# Designing a nanobody against ferrous iron transport protein A

An arginine on a β-strand marked this site on bacterial ferrous iron transport protein A, offering a charged side chain amid largely nonpolar neighbours.

Target sequence: MDKKSAQNIEKPDTGSKSPESLKPLSDLPRESRAIVRYLRGGRGFSARLASMGVTPGVEVTVLQNFGRGPMIVTVRDTRIALGRGEAHKVLVEAL

Starting nanobody: QVQLQESGGGLVQAGGSLRLSCAASGQTGDVKIIGWFRQAPGKEREFVALILLAWDNGYYADSVQGRFTISRDNAETTVYLQMNSLKPEDTAVYYCAAALNLILDDPKAYQYWGQGTQVTVSS

A model of the two together, with the target as the first chain:
Amino acid sequence: MDKKSAQNIEKPDTGSKSPESLKPLSDLPRESRAIVRYLRGGRGFSARLASMGVTPGVEVTVLQNFGRGPMIVTVRDTRIALGRGEAHKVLVEAL
Amino acid sequence: QVQLQESGGGLVQAGGSLRLSCAASGQTGDVKIIGWFRQAPGKEREFVALILLAWDNGYYADSVQGRFTISRDNAETTVYLQMNSLKPEDTAVYYCAAALNLILDDPKAYQYWGQGTQVTVSS
Repeated sequence: MDKKSAQNIEKPDTGSKSPESLKPLSDLPRESRAIVRYLRGGRGFSARLASMGVTPGVEVTVLQNFGRGPMIVTVRDTRIALGRGEAHKVLVEAL
Repeated sequence: QVQLQESGGGLVQAGGSLRLSCAASGQTGDVKIIGWFRQAPGKEREFVALILLAWDNGYYADSVQGRFTISRDNAETTVYLQMNSLKPEDTAVYYCAAALNLILDDPKAYQYWGQGTQVTVSS
């Protein structure tokens, strides 16, 4: 049976994605570009990330991701470092 | 409060080397970055190098990459900037600075600053 009513769920709107289709920023390799979609942390985590420019809708570019140690990204021409745990909680749409 | 004391500046011939030290004291437990900035006469203060204290990972301005090395004494809160292959354009007052967040090369993100140490590279 075709899941036609579920097909509307499986075909997300252009310009949006469900949390299940997003991936952690920590998974993206160097030179990747992505749009921040969700921050999976509490209010304190979200406030810290926002103070560094990491908010939903913002484009990030990965400058360094060796799989260990800090991840370095550019957000609105600002370079920031994120710990692996923080980057894991930033869910993004890869471009 | 964090206090930063630079040392090691001076006069050196082009091609020579200097090592700057930045001793941090006070409430250093919240410091995430110690960095070096410099200011030449008539110019804005510019980023040189930083160390991410949680990882001992260095990050450098393009103009010094490969010539300067930042490091930390693991037993102390002293950060070193080894400056090799110095050029006259490296002449500046060098400032140590500390940040409580992980914004890398923007001087406005650094809350604590030392008094500066003069580095003069003659040709």

Nothing here was made or tested: all structures and binding effects were predicted. Numbering ran sequentially along each chain, without an antibody scheme.

The nanobody's CDR2 loop covered the target's Pro70 and Ile72, while CDR3 ran along the strand from Arg79 to Ala81. Each design was built on the template, the best sequence so far, initially the starting nanobody. Mutated residues were always the binder's, and their contact partners the target's.

## Methionine in place of Tyr59, tyrosine in place of Leu102

Tyr59 in CDR2 touched Ile72 and hydrogen-bonded to Arg79. Leu102 in CDR3 lay against Ala81, sharing a backbone hydrogen bond. With both mutations, predicted binding stayed about level, and the template was kept. Met59 retained only Ile72, Tyr102 preserved leucine's contacts, and the binder's Leu104 gained Ala81. The bond from Tyr59 therefore seemed dispensable.

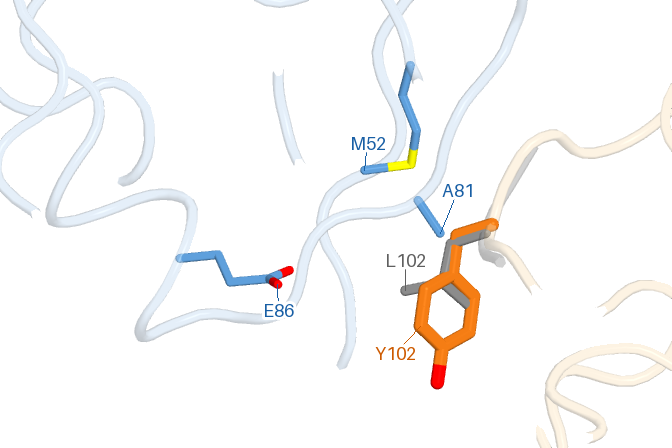
Tyrosine in place of Leu102 near target Met52, Ala81 and Glu86, with the old side chain gray, the new orange and target residues blue. Throughout, dashed lines are the polar contacts of just the one model drawn; the discussion ignores those that don't recur across predictions.

## Serine in place of Trp55, aspartate in place of Leu104

Trp55 in CDR2 covered Gly69, Pro70 and Gly83. Leu104 in CDR3 contacted Ile72, Arg79 and Ile80, with a backbone hydrogen bond to Arg79. This variant behaved in the model as a severely compromised binder. No reliable pose emerged, plausibly because both mutations removed nonpolar surface.

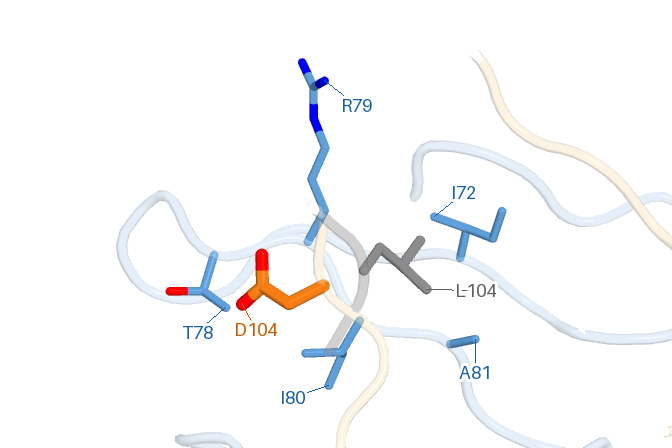
Aspartate in place of Leu104, overlaid on the template's pose near target Ile72 and Arg79.

## Phenylalanine in place of Leu102, arginine in place of Ile103

Leu102 paired with Ala81, and Ile103 rested on the helical Met52. Versus the template, this design was predicted to bind far worse. Phe102 kept its contacts and the binder's Tyr59 leaned on Arg79, but Arg103 merely grazed Met52, Thr78, Arg79 and Ile80. A positive charge probably made a poor substitute for nonpolar packing here.

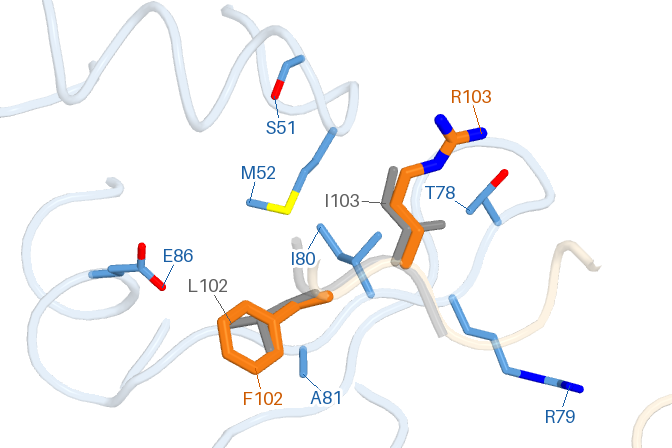
Phenylalanine in place of Leu102 and arginine in place of Ile103, near target Met52, Arg79 and Ala81.

## Tyrosine in place of Trp55 and Leu102, valine in place of Ile103

The original residues touched the Pro70 loop, Ala81 and Met52, respectively. Computed binding was much weaker than the template's, with no dependable pose. Tyr102 had been tolerated earlier, so suspicion fell on the smaller side chains at 55 and 103.

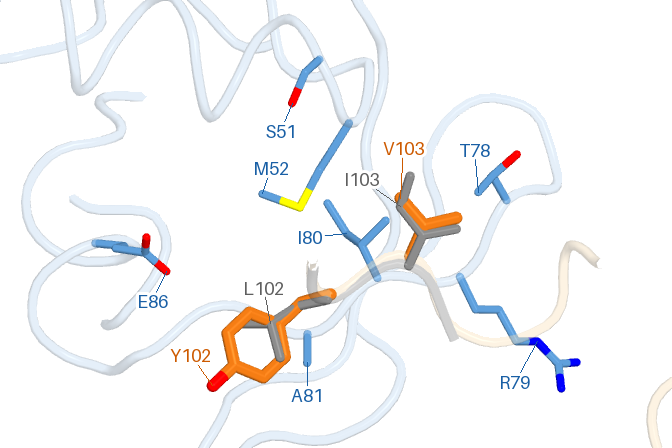
Tyrosine in place of Leu102 and valine in place of Ile103, near target Met52 and Ala81.

## Glycine in place of Asp30, serine in place of Ala99, glutamate in place of Asp105

Asp30 in CDR1 and Ala99 in CDR3 made no lasting target contact, while Asp105 formed a salt bridge with Arg79. One would expect this variant to bind more tightly, and it became the template. Glu105 kept the bridge, and Gly30 and Ser99 stayed clear of the target. Glutamate's longer reach may have helped, but no mutation was isolated.

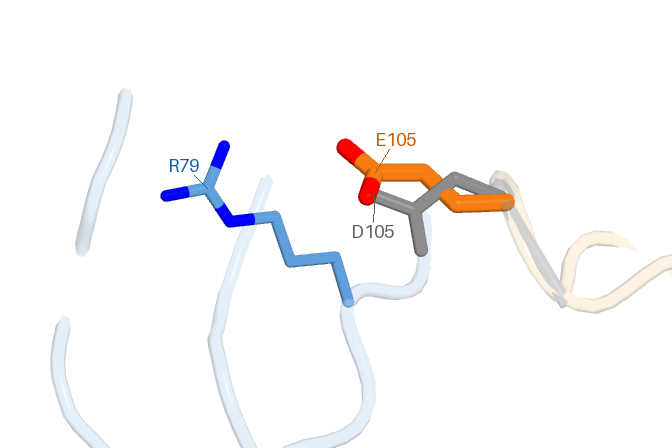
Glutamate in place of Asp105, beside target Arg79.

## Arginine in place of Ala54, tryptophan in place of Tyr59

Ala54 in CDR2 lay off the interface, while Tyr59 met Ile72 and Arg79. Owing to this pair, the modelled complex strengthened, and the design became the template. Trp59 gave up the Arg79 hydrogen bond but spanned Leu63 and Ile72, and the binder's Asn57 gained a hydrogen bond to Gln64. The broader ring probably suited this nonpolar patch, though Arg54, without steady contacts, could have contributed.

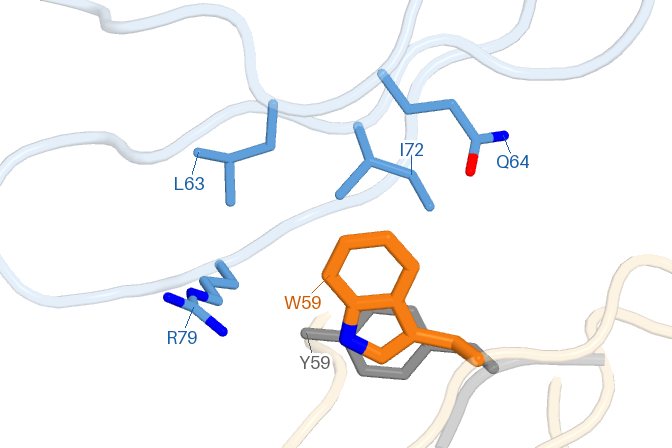
Tryptophan in place of Tyr59, near target Leu63, Gln64, Ile72 and Arg79.

## Tryptophan in place of Leu102, glutamate in place of Leu104

These leucines paired with the backbone of Ala81 and Arg79. The variant was modelled as a far poorer binder, lacking a credible pose. As with aspartate, a charge at 104 probably clashed with the nonpolar surroundings of Ile72 and Ile80; bulky Trp102 may have added strain.

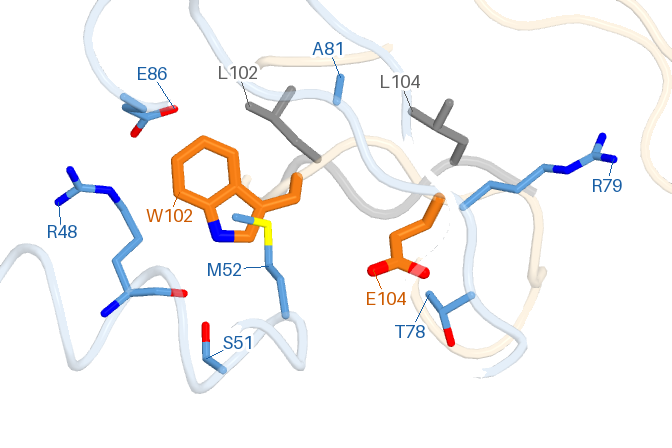
Tryptophan in place of Leu102 and glutamate in place of Leu104, overlaid on the template's pose near target Arg79 and Ala81.

## Phenylalanine in place of Leu52 and Leu104, isoleucine in place of Leu102

The binder's Leu52, in CDR2, touched Pro70 and Ala81, while the CDR3 leucines lined the target strand. Against the template, predicted binding fell sharply, and no trustworthy pose was found. All the replacements were hydrophobic, suggesting that shape mattered too.

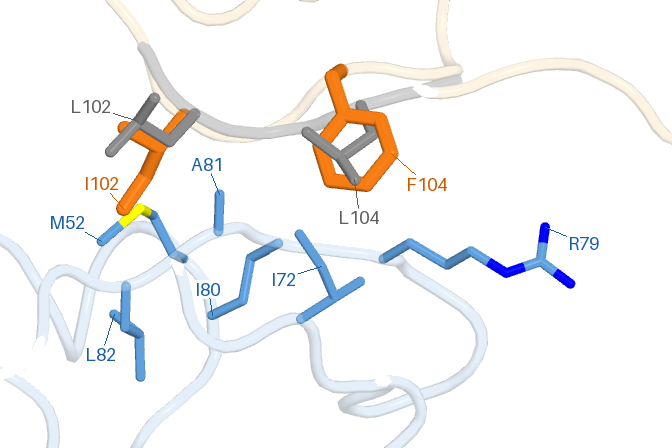
Isoleucine in place of Leu102 and phenylalanine in place of Leu104, near target Ile72, Ile80 and Ala81.

## Aspartate in place of Asn57, isoleucine in place of Leu102, tyrosine in place of Leu104

Asn57 touched Pro70 and hydrogen-bonded to Gln64, and the leucines held the Arg79 strand. This variant's computed binding was far weaker than the template's. Its placement was uncertain, leaving the cause open, though a ring at 104 may have been too bulky.

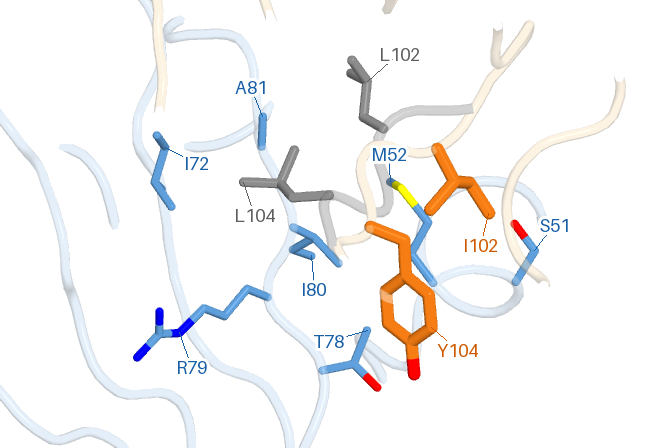
Isoleucine in place of Leu102 and tyrosine in place of Leu104, overlaid on the template's pose near target Ile72 and Ala81.

## Methionine in place of Ile34, proline in place of Gly58

Neither Ile34 in CDR1 nor Gly58 in CDR2 steadily touched the target. One would expect tighter binding from this design, which became the template. The new residues also stayed off the interface, so contacts did not explain the gain. Proline may have stiffened CDR2.

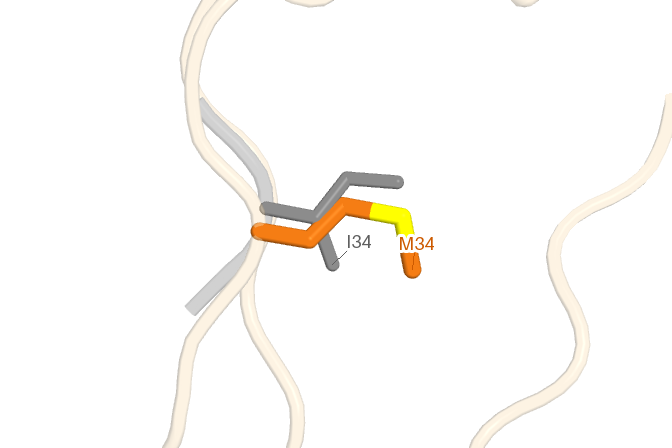
Methionine in place of Ile34, with no target residue close enough to draw.

## Phenylalanine in place of Leu102 and Leu104

Leu102 lay on Ala81, and Leu104 against Ile72, Arg79 and Ile80. With these rings, the modelled complex weakened greatly. Yet the backbone bonds survived, Phe104 added Ala81, and the binder's Trp59 reached Arg79. Contacts did not account for the loss; the rings may have fitted awkwardly.

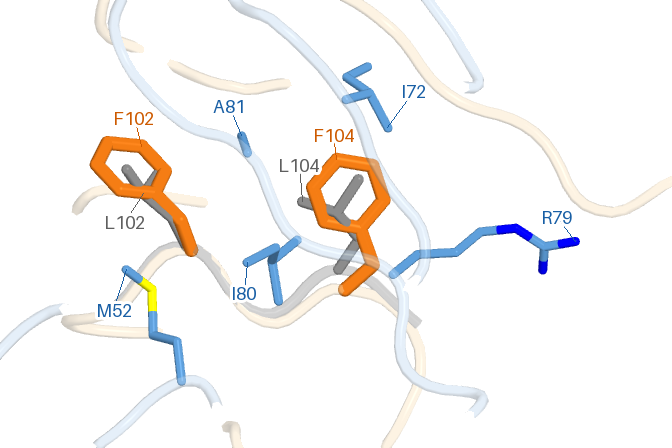
Phenylalanine in place of Leu102 and Leu104, near target Ile72, Arg79 and Ala81.

## Phenylalanine in place of Trp59, leucine in place of Glu105

Trp59 covered Leu63 and Ile72, while Glu105 both leaned on Arg79 and formed a salt bridge with it. This variant behaved as a weaker binder in the prediction. Phe59 lost Leu63, Leu105 touched Arg79 without charge pairing, and the binder's Asn57 lost its Gln64 bond. These losses apparently outweighed a new contact from the binder's Ile103 to Thr78.

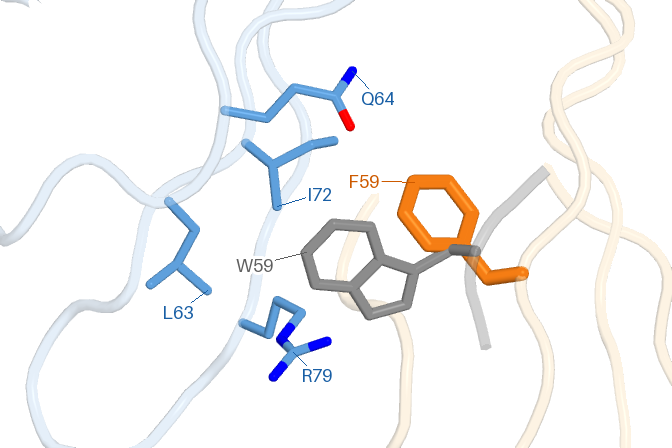
Phenylalanine in place of Trp59, near target Leu63, Gln64 and Ile72.

## Glutamine in place of Asn57, valine in place of Leu102

Asn57 met Gln64 and Pro70, and Leu102 met Ala81. Versus the template, the pair was predicted to bind much worse. Gln57 kept Pro70 but lost the hydrogen bond, perhaps because it was too long. Val102 retained its Ala81 contacts and added Met52, although its branching could also have been costly.

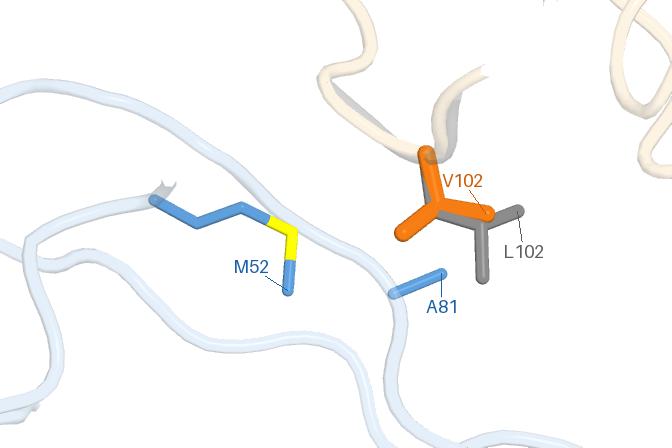
Valine in place of Leu102, near target Met52 and Ala81.

## Isoleucine in place of Trp59, aspartate in place of Glu105

Trp59 spanned Leu63 and Ile72, and Glu105 engaged Arg79. Predicted binding for this variant lay far below the template's. Asp105 kept the salt bridge without the packing, Ile59 reached only Ile72, and the binder's Asn57 again lost Gln64. Tryptophan's breadth seemed to support that neighbouring bond.

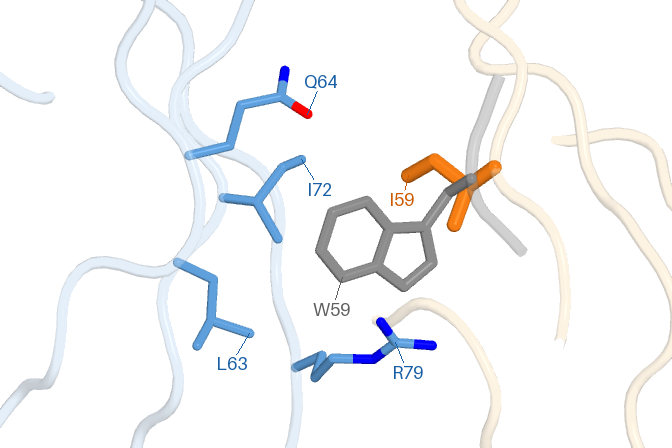
Isoleucine in place of Trp59, near target Leu63, Gln64 and Ile72.

## Glutamate in place of Leu102, isoleucine in place of Leu104

Both leucines packed along the target strand and bonded to its backbone. One would expect this variant to bind much more weakly than the template. Glu102 gained a salt bridge to Arg48, but Ile104 lost Ile80. In the binder's CDR2, Trp59 shifted from Leu63 to Gln64, and Asn57 lost its hydrogen bond. The new bridge apparently could not repay the disturbed packing.

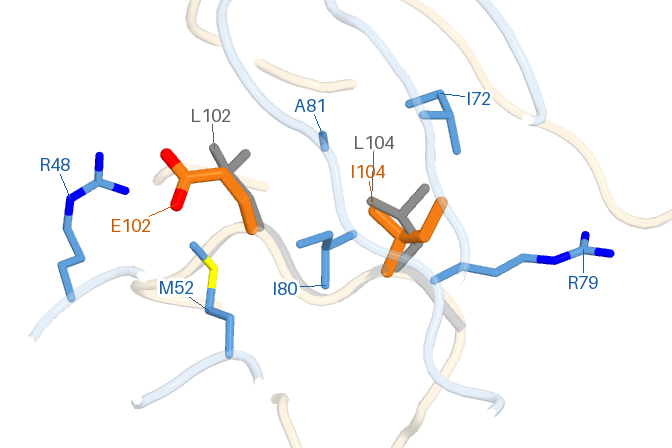
Glutamate in place of Leu102 and isoleucine in place of Leu104, near target Arg48, Ile72 and Ile80.

## Arginine in place of Leu52, valine in place of Trp55, aspartate in place of Asn57

The original residues all touched Pro70, and Trp55 by now also reached Leu82. Owing to these mutations, the computed complex weakened drastically, with no convincing pose. Adding charges while removing a large ring probably spoiled the nonpolar cover over the proline.

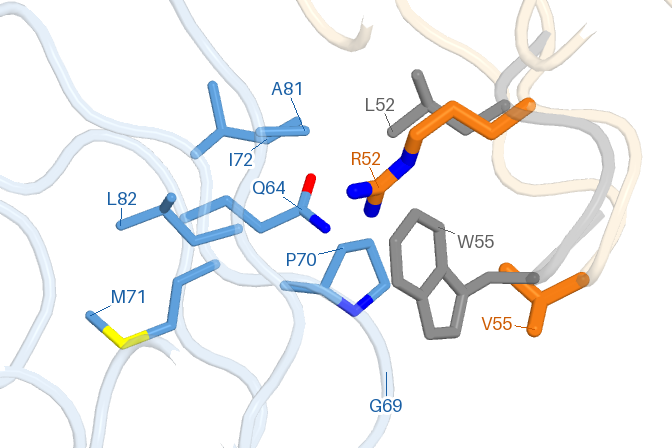
Arginine in place of Leu52 and valine in place of Trp55, overlaid on the template's pose near target Pro70 and Leu82.

## Phenylalanine in place of Leu52, lysine in place of Asn57

Leu52 touched Pro70 and Ala81, while Asn57 met Pro70 and Gln64. This variant was modelled as a greatly compromised binder. Phe52 added Ile72, but Lys57 only brushed Pro70, without the Gln64 bond, and the binder's Trp59 lost Leu63. Larger side chains may have crowded CDR2.

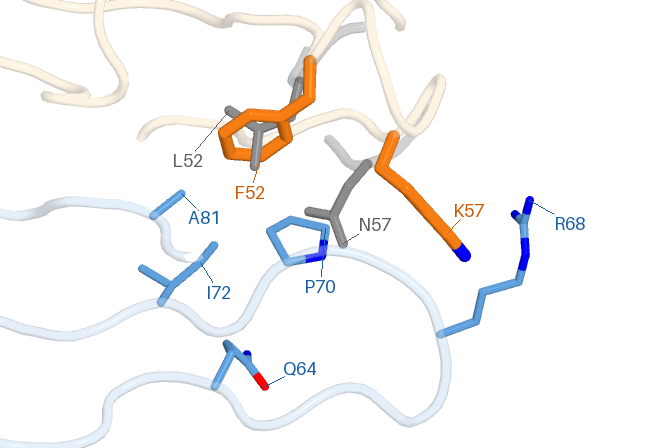
Phenylalanine in place of Leu52 and lysine in place of Asn57, near target Gln64, Pro70 and Ile72.

## What the target wanted

The best design carried Gly30, Met34, Arg54, Pro58, Trp59, Ser99 and Glu105. It was predicted to bind far better than the starting nanobody, with a confidently modelled interface.

Final sequence: QVQLQESGGGLVQAGGSLRLSCAASGQTGGVKIMGWFRQAPGKEREFVALILLRWDNPWYADSVQGRFTISRDNAETTVYLQMNSLKPEDTAVYYCAASLNLILEDPKAYQYWGQGTQVTVSS

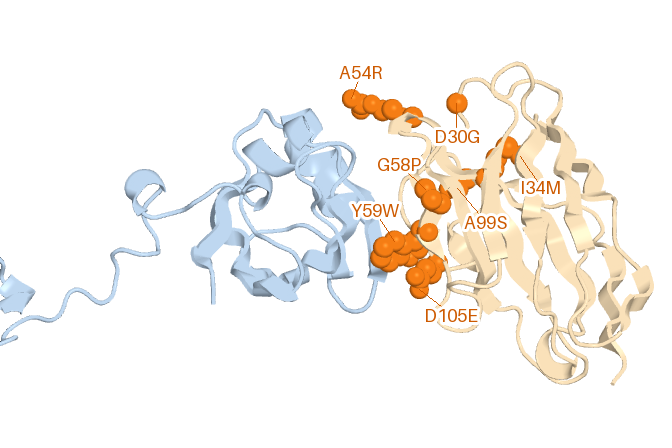
The final complex, with the target pale blue, the binder pale orange and side chains differing from the start as orange spheres.

In CDR3, the predictions favored leucine at 104 against the target's Ile72 and Ile80, isoleucine at 103 against Met52, and glutamate at 105 against Arg79. Binder positions 102 and 104 bonded to the target's backbone, and 102 accepted tyrosine as well as leucine.

In CDR2, they favored Leu52 and Trp55 over the target's Pro70, Asn57 bonding to Gln64, and Trp59 spanning Leu63 and Ile72.

Because mutations came in groups, individual effects remained inferences. On that evidence, the predictions argued against charges at binder positions 52, 57, 103 and 104, rings at 52 and 104, smaller side chains at 55 and 59, and removing the acid at 105.